User: A glutamate near the start of acylphosphatase meets an arginine, a tyrosine and a phenylalanine of this nanobody. How should I read the mutations around that site?

The target is: MSEEKRVKLVIFGIVQGVFYRTSAIKEAKMLTIVGWIKNRSDSSVECIAEGTRSNLEKFISWCKNGPPHAKVERIDVEWLEPTNEFTNFEIKYY

The starting nanobody is: QVQLVESGGGLVQAEGSLRLSCLVSGDISSSYLLGWYRQAPGKQREFVARINNYGYASYADSVRGRFTISKDNSKKTLYLQMGSLQPEDTAVYYCRLNSYGIYWGQGTQVTVSS

A model of the two together, with the target as the first chain:
Amino acid sequence: MSEEKRVKLVIFGIVQGVFYRTSAIKEAKMLTIVGWIKNRSDSSVECIAEGTRSNLEKFISWCKNGPPHAKVERIDVEWLEPTNEFTNFEIKYY
Amino acid sequence: QVQLVESGGGLVQAEGSLRLSCLVSGDISSSYLLGWYRQAPGKQREFVARINNYGYASYADSVRGRFTISKDNSKKTLYLQMGSLQPEDTAVYYCRLNSYGIYWGQGTQVTVSS
């Protein structure tokens, strides 16, 4: 089985308007993760990330805390097979 | 469109070293990720190493500590320095570029004899 995985995250709490998405880009960069992160209309943050399983686990661990002013209450995690479609890691605005 | 050409493969004895090169026809300095994958006979293509445009690198567990990925933007070349080679490293090695699209080379054969 490939070491590469995909994860879908939905992050609940005080997570919008606190630089969550821009901080996540920095973390994804250090972990060589590709995918996207976006704000949802229900005030949650949604992320699709692909990378090695070990780096995705580190990324999820970071997401549980987020940046200093975030208050993460719950993260829904779904592990998936990678599609290898992403060329970078960016904020998605739709 | 971008062309990727791998070189540096060959036959090497166990515990030996090889350096793979991947020459890219276009600029690589802004490419988000460059990487190496490999495919052994009868197996699926698997991740080996990747490096992003900020210099962060990641490695498969099976090669960590033995392989080093690097790039030279001025030479438009991605490298894989392979040390402590073992027979299980035998495979066709492919370079990959993430830019405006995802591009693959045609591969170079690495054969490690015991």
């Amino acid at each position: 089985m490939s070491e590469e995985k995909r994860v879908k995250l939905v992050i609940f709490g005080i997570v919008q308007g606190v630089f969550y998405r821009t901080s996540a880009i920095k973390e994804a960069k250090m972990l060589t993760i590709v995918g996207w992160i976006k704000n949802r209309s229900d005030s949650s943050v949604e992320c699709i990330a692909e990378g090695t399983r070990s780096n995705l686990e580190k990324f999820i661990s970071w997401c549980k805390n987020g940046p200093p002013h975030a208050k993460v209450e719950r993260i829904d995690v779904e592990w998936l097979e990678p599609t290898n479609e992403f060329t970078n890691f960016e904020i998605k605005y739709y | 469109q971008v062309q990727l050409v791998e070189s540096g493969g060959g036959l090497v004895q166990a515990e030996g070293s090889l350096r793979l090169s991947c020459l890219v026809s276009g600029d690589i300095s802004s490419s988000y990720l460059l990487g190496w994958y490999r495919q052994a006979p009868g197996k699926q293509r698997e991740f080996v190493a990747r490096i992003n445009n900020y210099g962060y690198a990641s490695y498969a567990d099976s090669v960590r500590g033995r392989f080093t990925i690097s790039k030279d933007n001025s030479k438009k070349t991605l490298y894989l320095q392979m040390g402590s080679l073992q027979p299980e490293d035998t495979a066709v090695y492919y370079c990959r570029l993430n830019s405006y699209g995802i591009y693959w080379g045609q591969g170079t054969q690495v054969t490690v004899s015991s």

Advisor: Every structure and binding effect here is computed, not measured. That glutamate is the target's Glu4, and the site also includes its Lys29 to Val34, Asn55 and the loop around Thr87. Mutations are always in the nanobody, numbered sequentially rather than by an antibody scheme. Each design is compared with the reference, the best so far.

User: What does Tyr32Phe + Tyr54Arg do?

Advisor: Tyr32 in CDR1 hydrogen-bonds to the target's Ile33 backbone and lies against Val34, Thr87 and Asn88; Tyr54 in CDR2 rests on target Lys29. Predicted affinity is far lower, with no reliable pose. Losing a hydroxyl or bringing positive charge near lysine could be responsible.

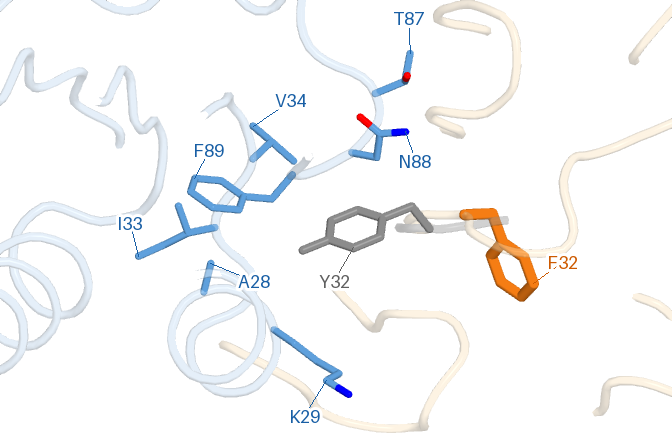
Tyr32Phe is overlaid on the earlier pose near target Ile33, Val34, Thr87 and Asn88, with the old side chain gray, the new orange and the target blue. The close-ups each come from a single predicted structure, whose polar contacts are dashed; the text follows the consensus of the predictions, so the two can differ.

User: And Asn52Ile + Gly101Asn?

Advisor: Asn52 in CDR2 hydrogen-bonds to the target's Lys29 backbone, while Gly101 in CDR3 grazes Thr87. The predicted effect is strongly negative, and the placement becomes uncertain. Isoleucine cannot make that bond, though replacing the flexible glycine may also matter.

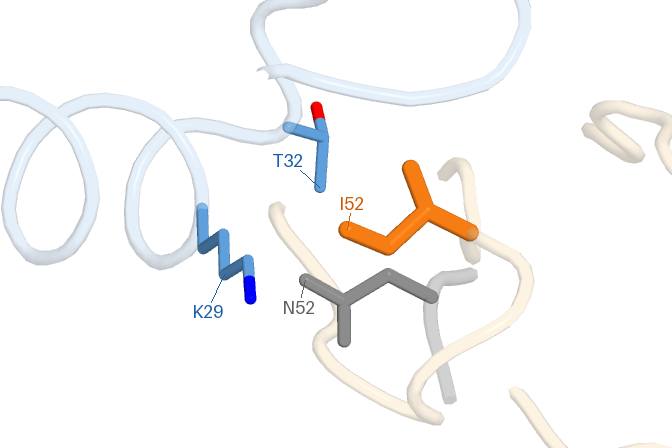
Asn52Ile is shown with target Lys29 and Thr32.

User: How about Asn53Gln + Ile102Leu?

Advisor: Asn53 in CDR2 has no lasting contact, and Ile102 in CDR3 skims the target's Asn84 to Thr87. Predicted affinity is higher, making this the reference. Gln53 hydrogen-bonds to target Asn88 and Leu102 settles against Asn84, perhaps through better reach and shape. Elsewhere, binder Arg96 gains a salt bridge to Glu4 and Ser58 bonds to the Leu31 backbone, while Tyr32 loses most of its contacts.

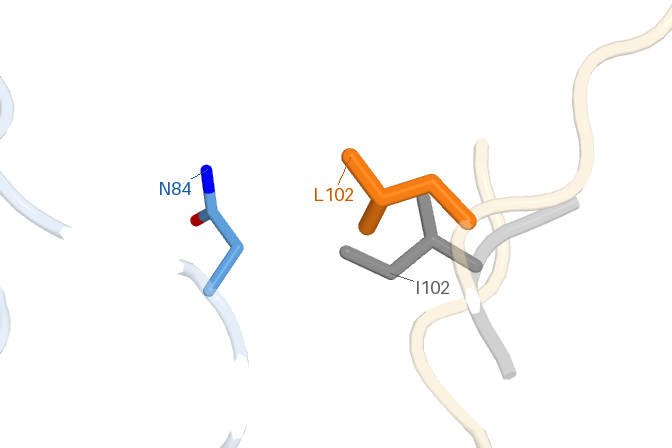
Ile102Leu appears beside target Asn84, with the old binder overlaid on the new pose.

User: What happens with Tyr54Arg + Tyr56Ala?

Advisor: Both CDR2 tyrosines lean on the target's Lys29; Tyr54 also bonds to Asn88, and Tyr56 covers Met30. Predicted affinity is much lower, and no dependable pose emerges. The rings probably supply useful packing against these long side chains.

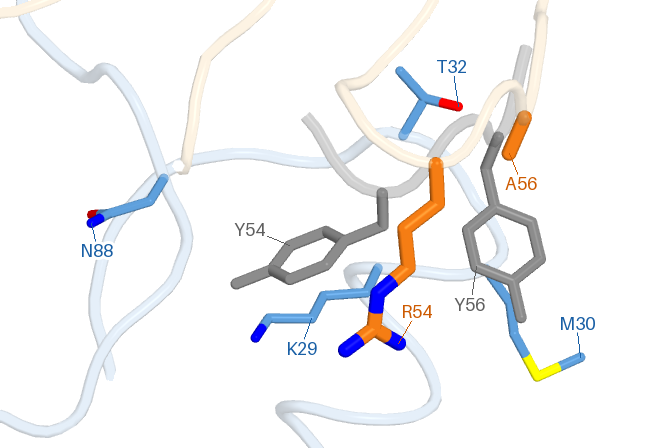
Tyr54Arg + Tyr56Ala is drawn with target Lys29, Met30, Thr32 and Asn88.

User: Ser58Gln + Leu102His?

Advisor: Ser58 in CDR2 hydrogen-bonds to the target's Thr32, Asn55 and Leu31 backbone, and Leu102 contacts Asn84. The predicted effect is very negative, leaving the pose unresolved. Glutamine may crowd the serine's niche, or histidine may fit poorly.

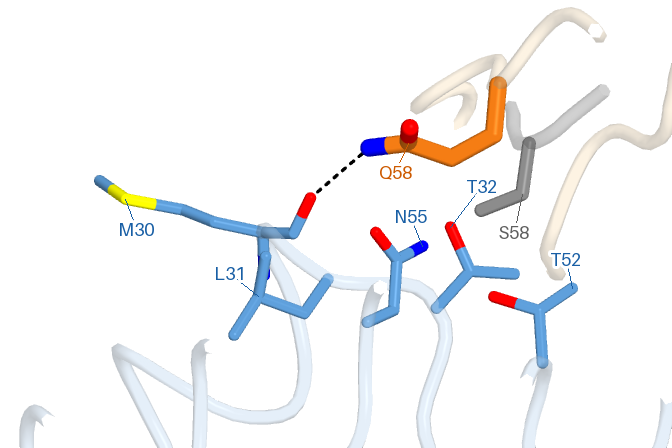
Ser58Gln is shown among target Leu31, Thr32 and Asn55.

User: What about Arg50Leu + Ser58Gln?

Advisor: Arg50 in CDR2 forms a salt bridge with the target's Glu4 and lies against Thr32, a partner of Ser58 too. Predicted affinity is far lower, without a trustworthy pose. Leucine cannot pair with glutamate, but the glutamine prevents blaming that alone.

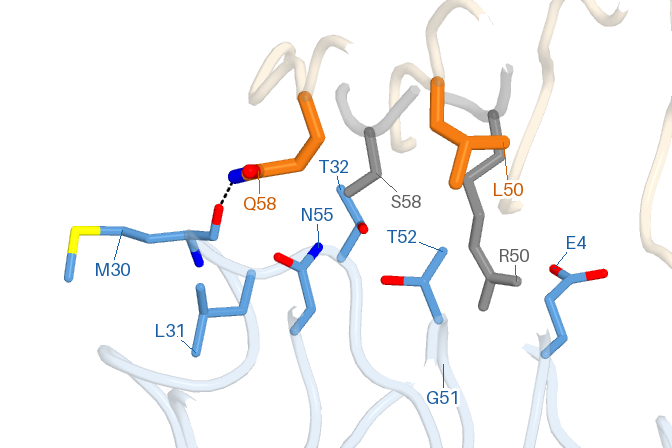
Arg50Leu + Ser58Gln appears with target Glu4, Thr32 and Asn55.

User: And Ser31Leu + Arg50Ala?

Advisor: Ser31 in CDR1 bonds through its backbone to target Thr87, and Arg50 pairs with Glu4. The predicted effect is negative. Neither replacement holds a contact, and binder Ser58 loses its bonds to Leu31 and Asn55, although Tyr32 meets Thr87. The missing salt bridge plausibly contributes.

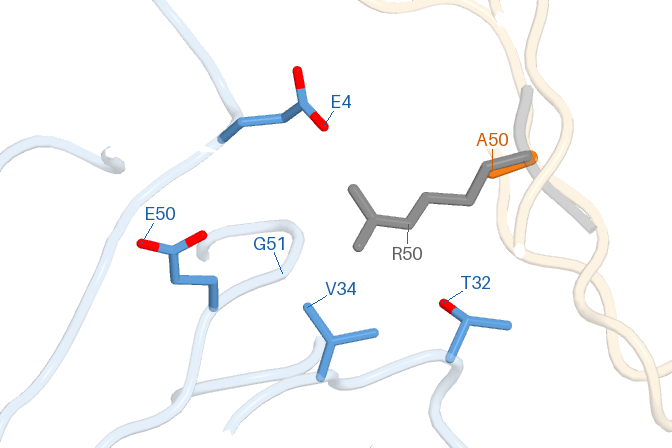
Arg50Ala is drawn near target Glu4 and Thr32.

User: What does Leu34Met + Ser99Thr do?

Advisor: Leu34 in CDR1 has no stable contact, and Ser99 in CDR3 brushes target Thr87. Predicted affinity is higher, so both mutations join the reference. Their own contacts are unchanged, but binder Ser31 gains a hydrogen bond to Thr87, suggesting an indirect adjustment of the loops.

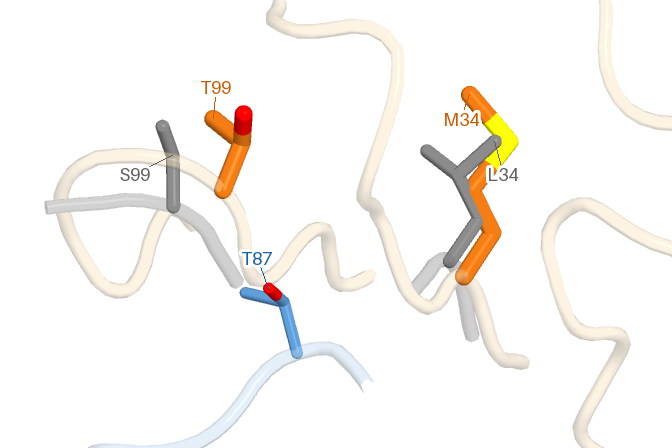
Leu34Met + Ser99Thr is shown with target Thr87.

User: How does Tyr56Phe + Asn98His fare?

Advisor: Tyr56 covers the target's Lys29 and Met30; Asn98 in CDR3 bonds to the backbone of Asn84 and Phe86. The predicted effect is strongly negative. Phe56 keeps the packing, whereas His98 only grazes Phe86 and Thr87. Binder Arg96 picks up Asn84, but Ser31 and Ser58 lose bonds. Losing the asparagine's grip on the backbone seems the likelier cause.

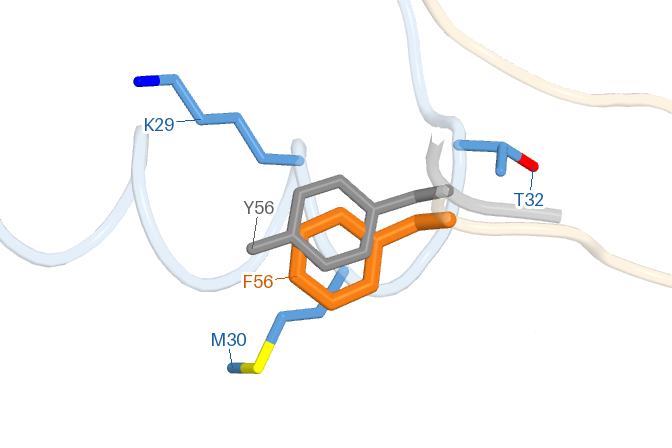
Tyr56Phe sits beside target Lys29 and Met30.

User: Ser58Asn + Arg96Tyr?

Advisor: Ser58 bonds to the target's Leu31, Thr32 and Asn55, and Arg96 in CDR3 pairs with Glu4. Predicted affinity is much lower, with no clear pose. Crowding at 58 and lost charge at 96 are both plausible reasons.

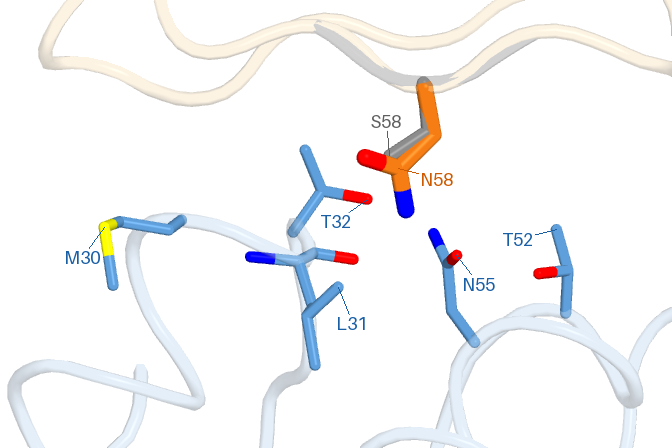
Ser58Asn is overlaid on the earlier pose near target Leu31, Thr32 and Asn55.

User: And Tyr56Thr + Arg96Trp?

Advisor: These replace the ring on target Lys29 and Met30 and an arginine paired with Glu4. The predicted effect is heavily negative, and the complex cannot be placed reliably. Threonine probably covers too little surface, and tryptophan offers no charge.

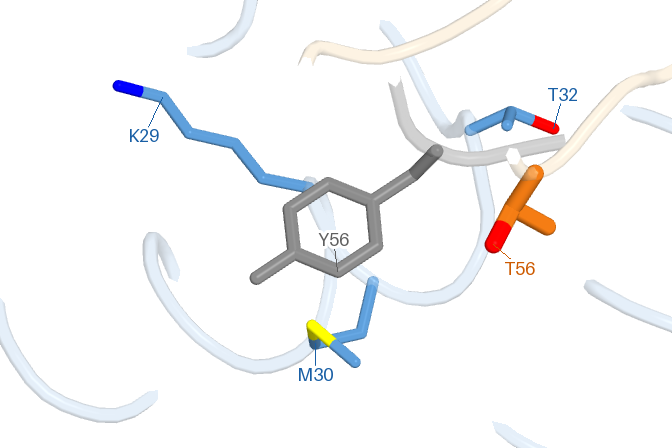
Tyr56Thr is shown with target Lys29 and Met30.

User: What about Gln53Tyr + Ser58Gly?

Advisor: Gln53 now only skims the target's Thr87 and Asn88, while Ser58 keeps its hydrogen bonds. Predicted affinity is far lower. Tyr53 finds no regular partner, and Gly58 just brushes Thr32. Glycine may leave a gap or loosen the backbone, though the tyrosine could contribute.

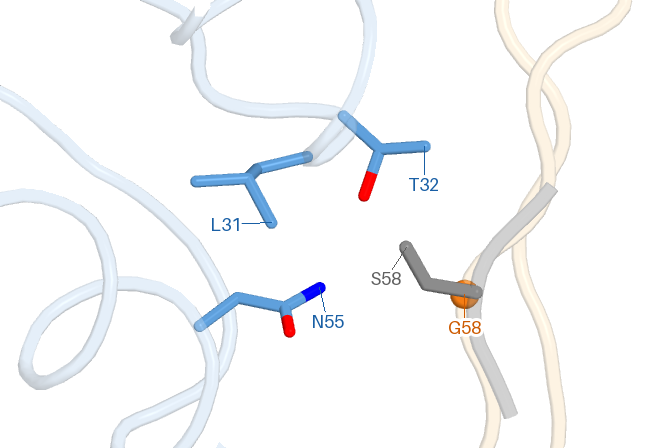
Ser58Gly appears with target Leu31, Thr32 and Asn55.

User: Ala57Gly + Leu102Ala?

Advisor: Ala57 in CDR2 lightly touches target Thr32, and Leu102 lightly touches Asn84. There is a large negative predicted effect, with no credible pose. Such faint contacts do not explain it; the nanobody's own shape may suffer.

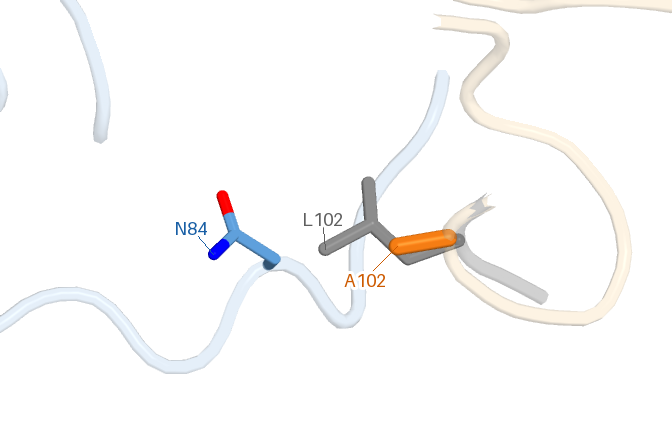
Leu102Ala is overlaid on the earlier pose beside target Asn84.

User: What happens with Thr99Asp + Tyr100Arg?

Advisor: In CDR3, Thr99 grazes target Thr87 and Tyr100 has no persistent contact. The predicted effect is positive, and this becomes the reference. Neither new residue adds a contact, but the backbones of binder Ser31 and Asp61 bond to Thr87 and Glu3 respectively, and Arg96 bonds to Asn84. The benefit looks indirect.

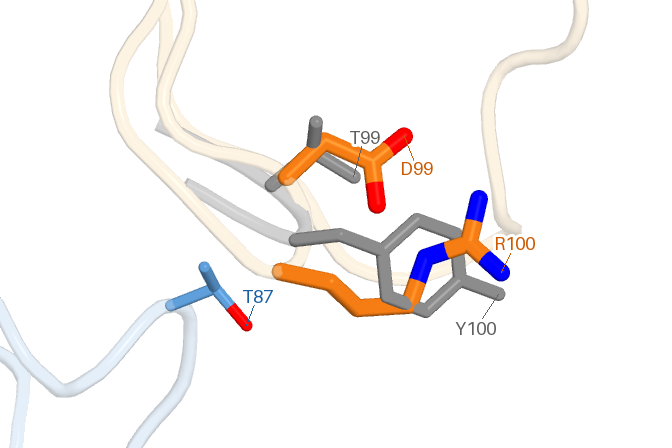
Thr99Asp + Tyr100Arg is drawn with target Thr87.

User: And Tyr56Phe + Ser58Ala?

Advisor: Tyr56 lies on the target's Lys29 and Met30, and Ser58 bonds to Leu31, Thr32 and Asn55. Predicted affinity is about the same, so the reference stays. Phe56 preserves the packing, while Ala58 merely brushes Thr32, Thr52 and Asn55. Both hydroxyls appear dispensable, suggesting that a ring matters at 56 and size at 58.

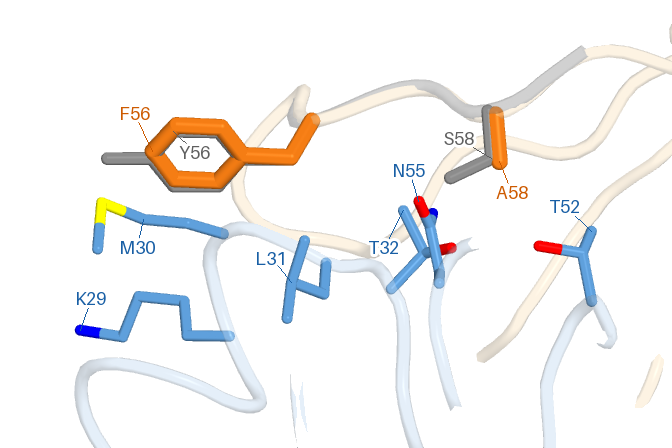
Tyr56Phe + Ser58Ala is shown with target Lys29, Met30, Thr32 and Asn55.

User: How about Tyr54Leu + Leu102Pro?

Advisor: Tyr54 rests on target Lys29, and Leu102 on Asn84. Predicted affinity is sharply lower. Leu54 still meets Lys29, but Pro102 loses contact, and binder Ser31 loses its backbone bond to Thr87. Proline may distort CDR3, though leucine could also be a poor substitute for the ring.

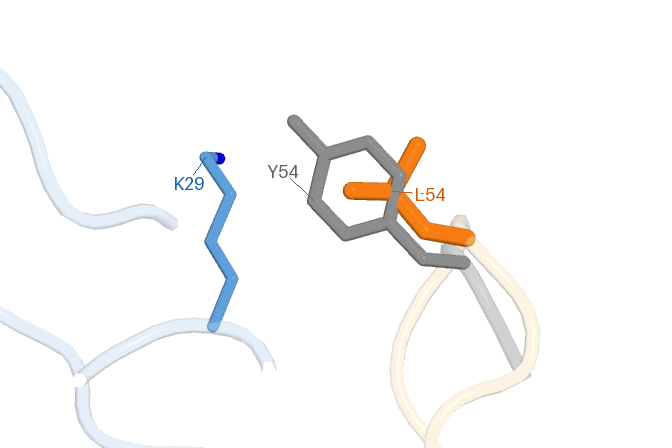
Tyr54Leu appears beside target Lys29.

User: Asn52Ser + Tyr54Lys?

Advisor: Both original residues engage target Lys29, Asn52 by a bond to its backbone and Tyr54 by packing. The predicted effect is strongly negative. Neither replacement keeps contact, binder Phe47 leaves Glu4, and Arg64 approaches the target's like-charged Lys58. Serine may be too short, and the new lysine may be repelled by Lys29.

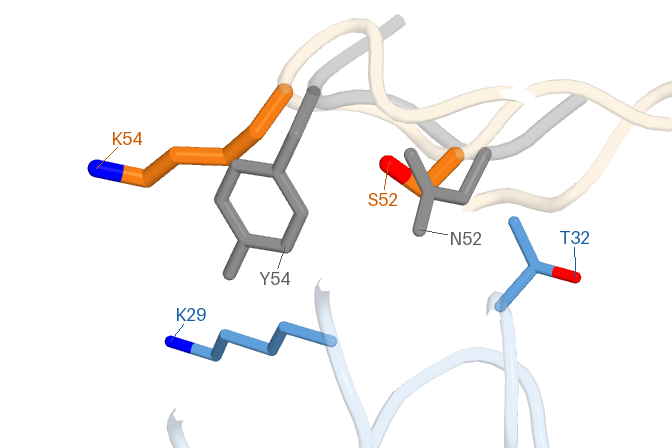
Asn52Ser + Tyr54Lys is drawn with target Lys29 and Thr32.

User: What does Gln53Asn + Leu102Ile do?

Advisor: It restores two starting residues where Gln53 skims the target's Thr87 and Asn88 and Leu102 lies against Asn84. Predicted affinity is lower. Asn53 loses touch, while Ile102 still meets Asn84. This supports the earlier gain from the pair without separating their contributions.

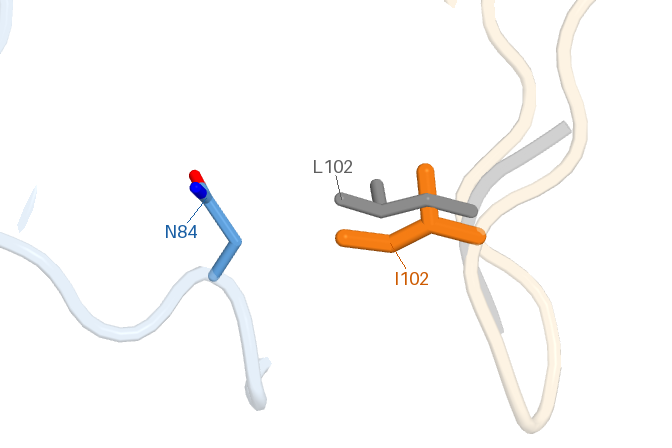
Leu102Ile is shown beside target Asn84.

User: And Leu33Ile + Ser58Asn?

Advisor: Leu33 in CDR1 grazes target Val34, and Ser58 bonds to Leu31, Thr32 and Asn55. Predicted affinity is much lower. Ile33 makes only glancing contacts, and Asn58 bonds to Thr32 alone. Binder Phe47 shifts from Glu4 to Glu3, and Arg96 loses Asn84. The larger residue at 58 may displace the interface.

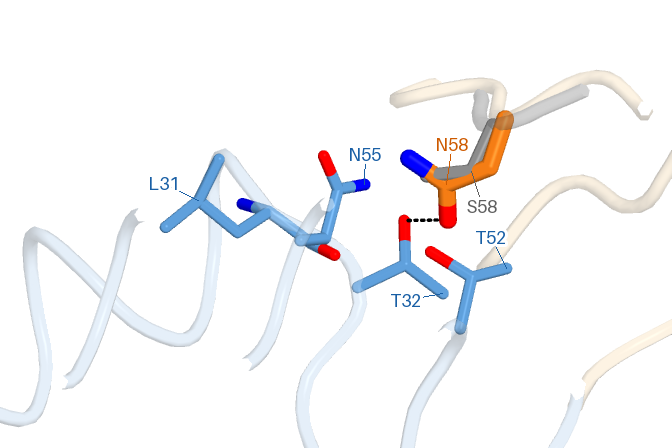
Ser58Asn appears among target Leu31, Thr32, Thr52 and Asn55.

User: Which design comes out best?

Advisor: The one carrying Leu34Met + Asn53Gln + Ser99Asp + Tyr100Arg + Ile102Leu. Its predicted affinity is far higher than at the start, and its interface is modelled with confidence.

Its sequence is: QVQLVESGGGLVQAEGSLRLSCLVSGDISSSYLMGWYRQAPGKQREFVARINQYGYASYADSVRGRFTISKDNSKKTLYLQMGSLQPEDTAVYYCRLNDRGLYWGQGTQVTVSS

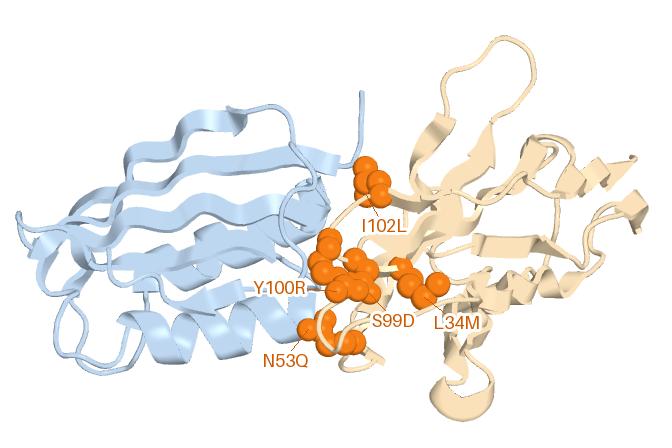
The final complex shows the target in pale blue, the binder in pale orange and the changed side chains as orange spheres.

User: So what does this target want from a binder?

Advisor: The predictions favor Arg50 pairing with the target's Glu4, flanked by framework Tyr37 and Phe47, which are never varied. Along the target's Lys29 and Met30, they favor Asn52 bonding to the backbone and aromatic rings at 54 and 56. Position 58, beside target Thr32, suits serine or alanine. The target's Asn84 to Thr87 loop is best met by polar Ser31, Arg96 and Asn98, plus Leu102, with Gln53 nearby. Met34, Asp99 and Arg100 accompany gains that seem indirect.

Because mutations come in pairs, individual preferences remain inferences. The predictions argue against positive charge at 54, amides or glycine at 58, shrinking the ring at 56, replacing Arg50, Arg96 or Asn98, and putting alanine, histidine or proline at 102.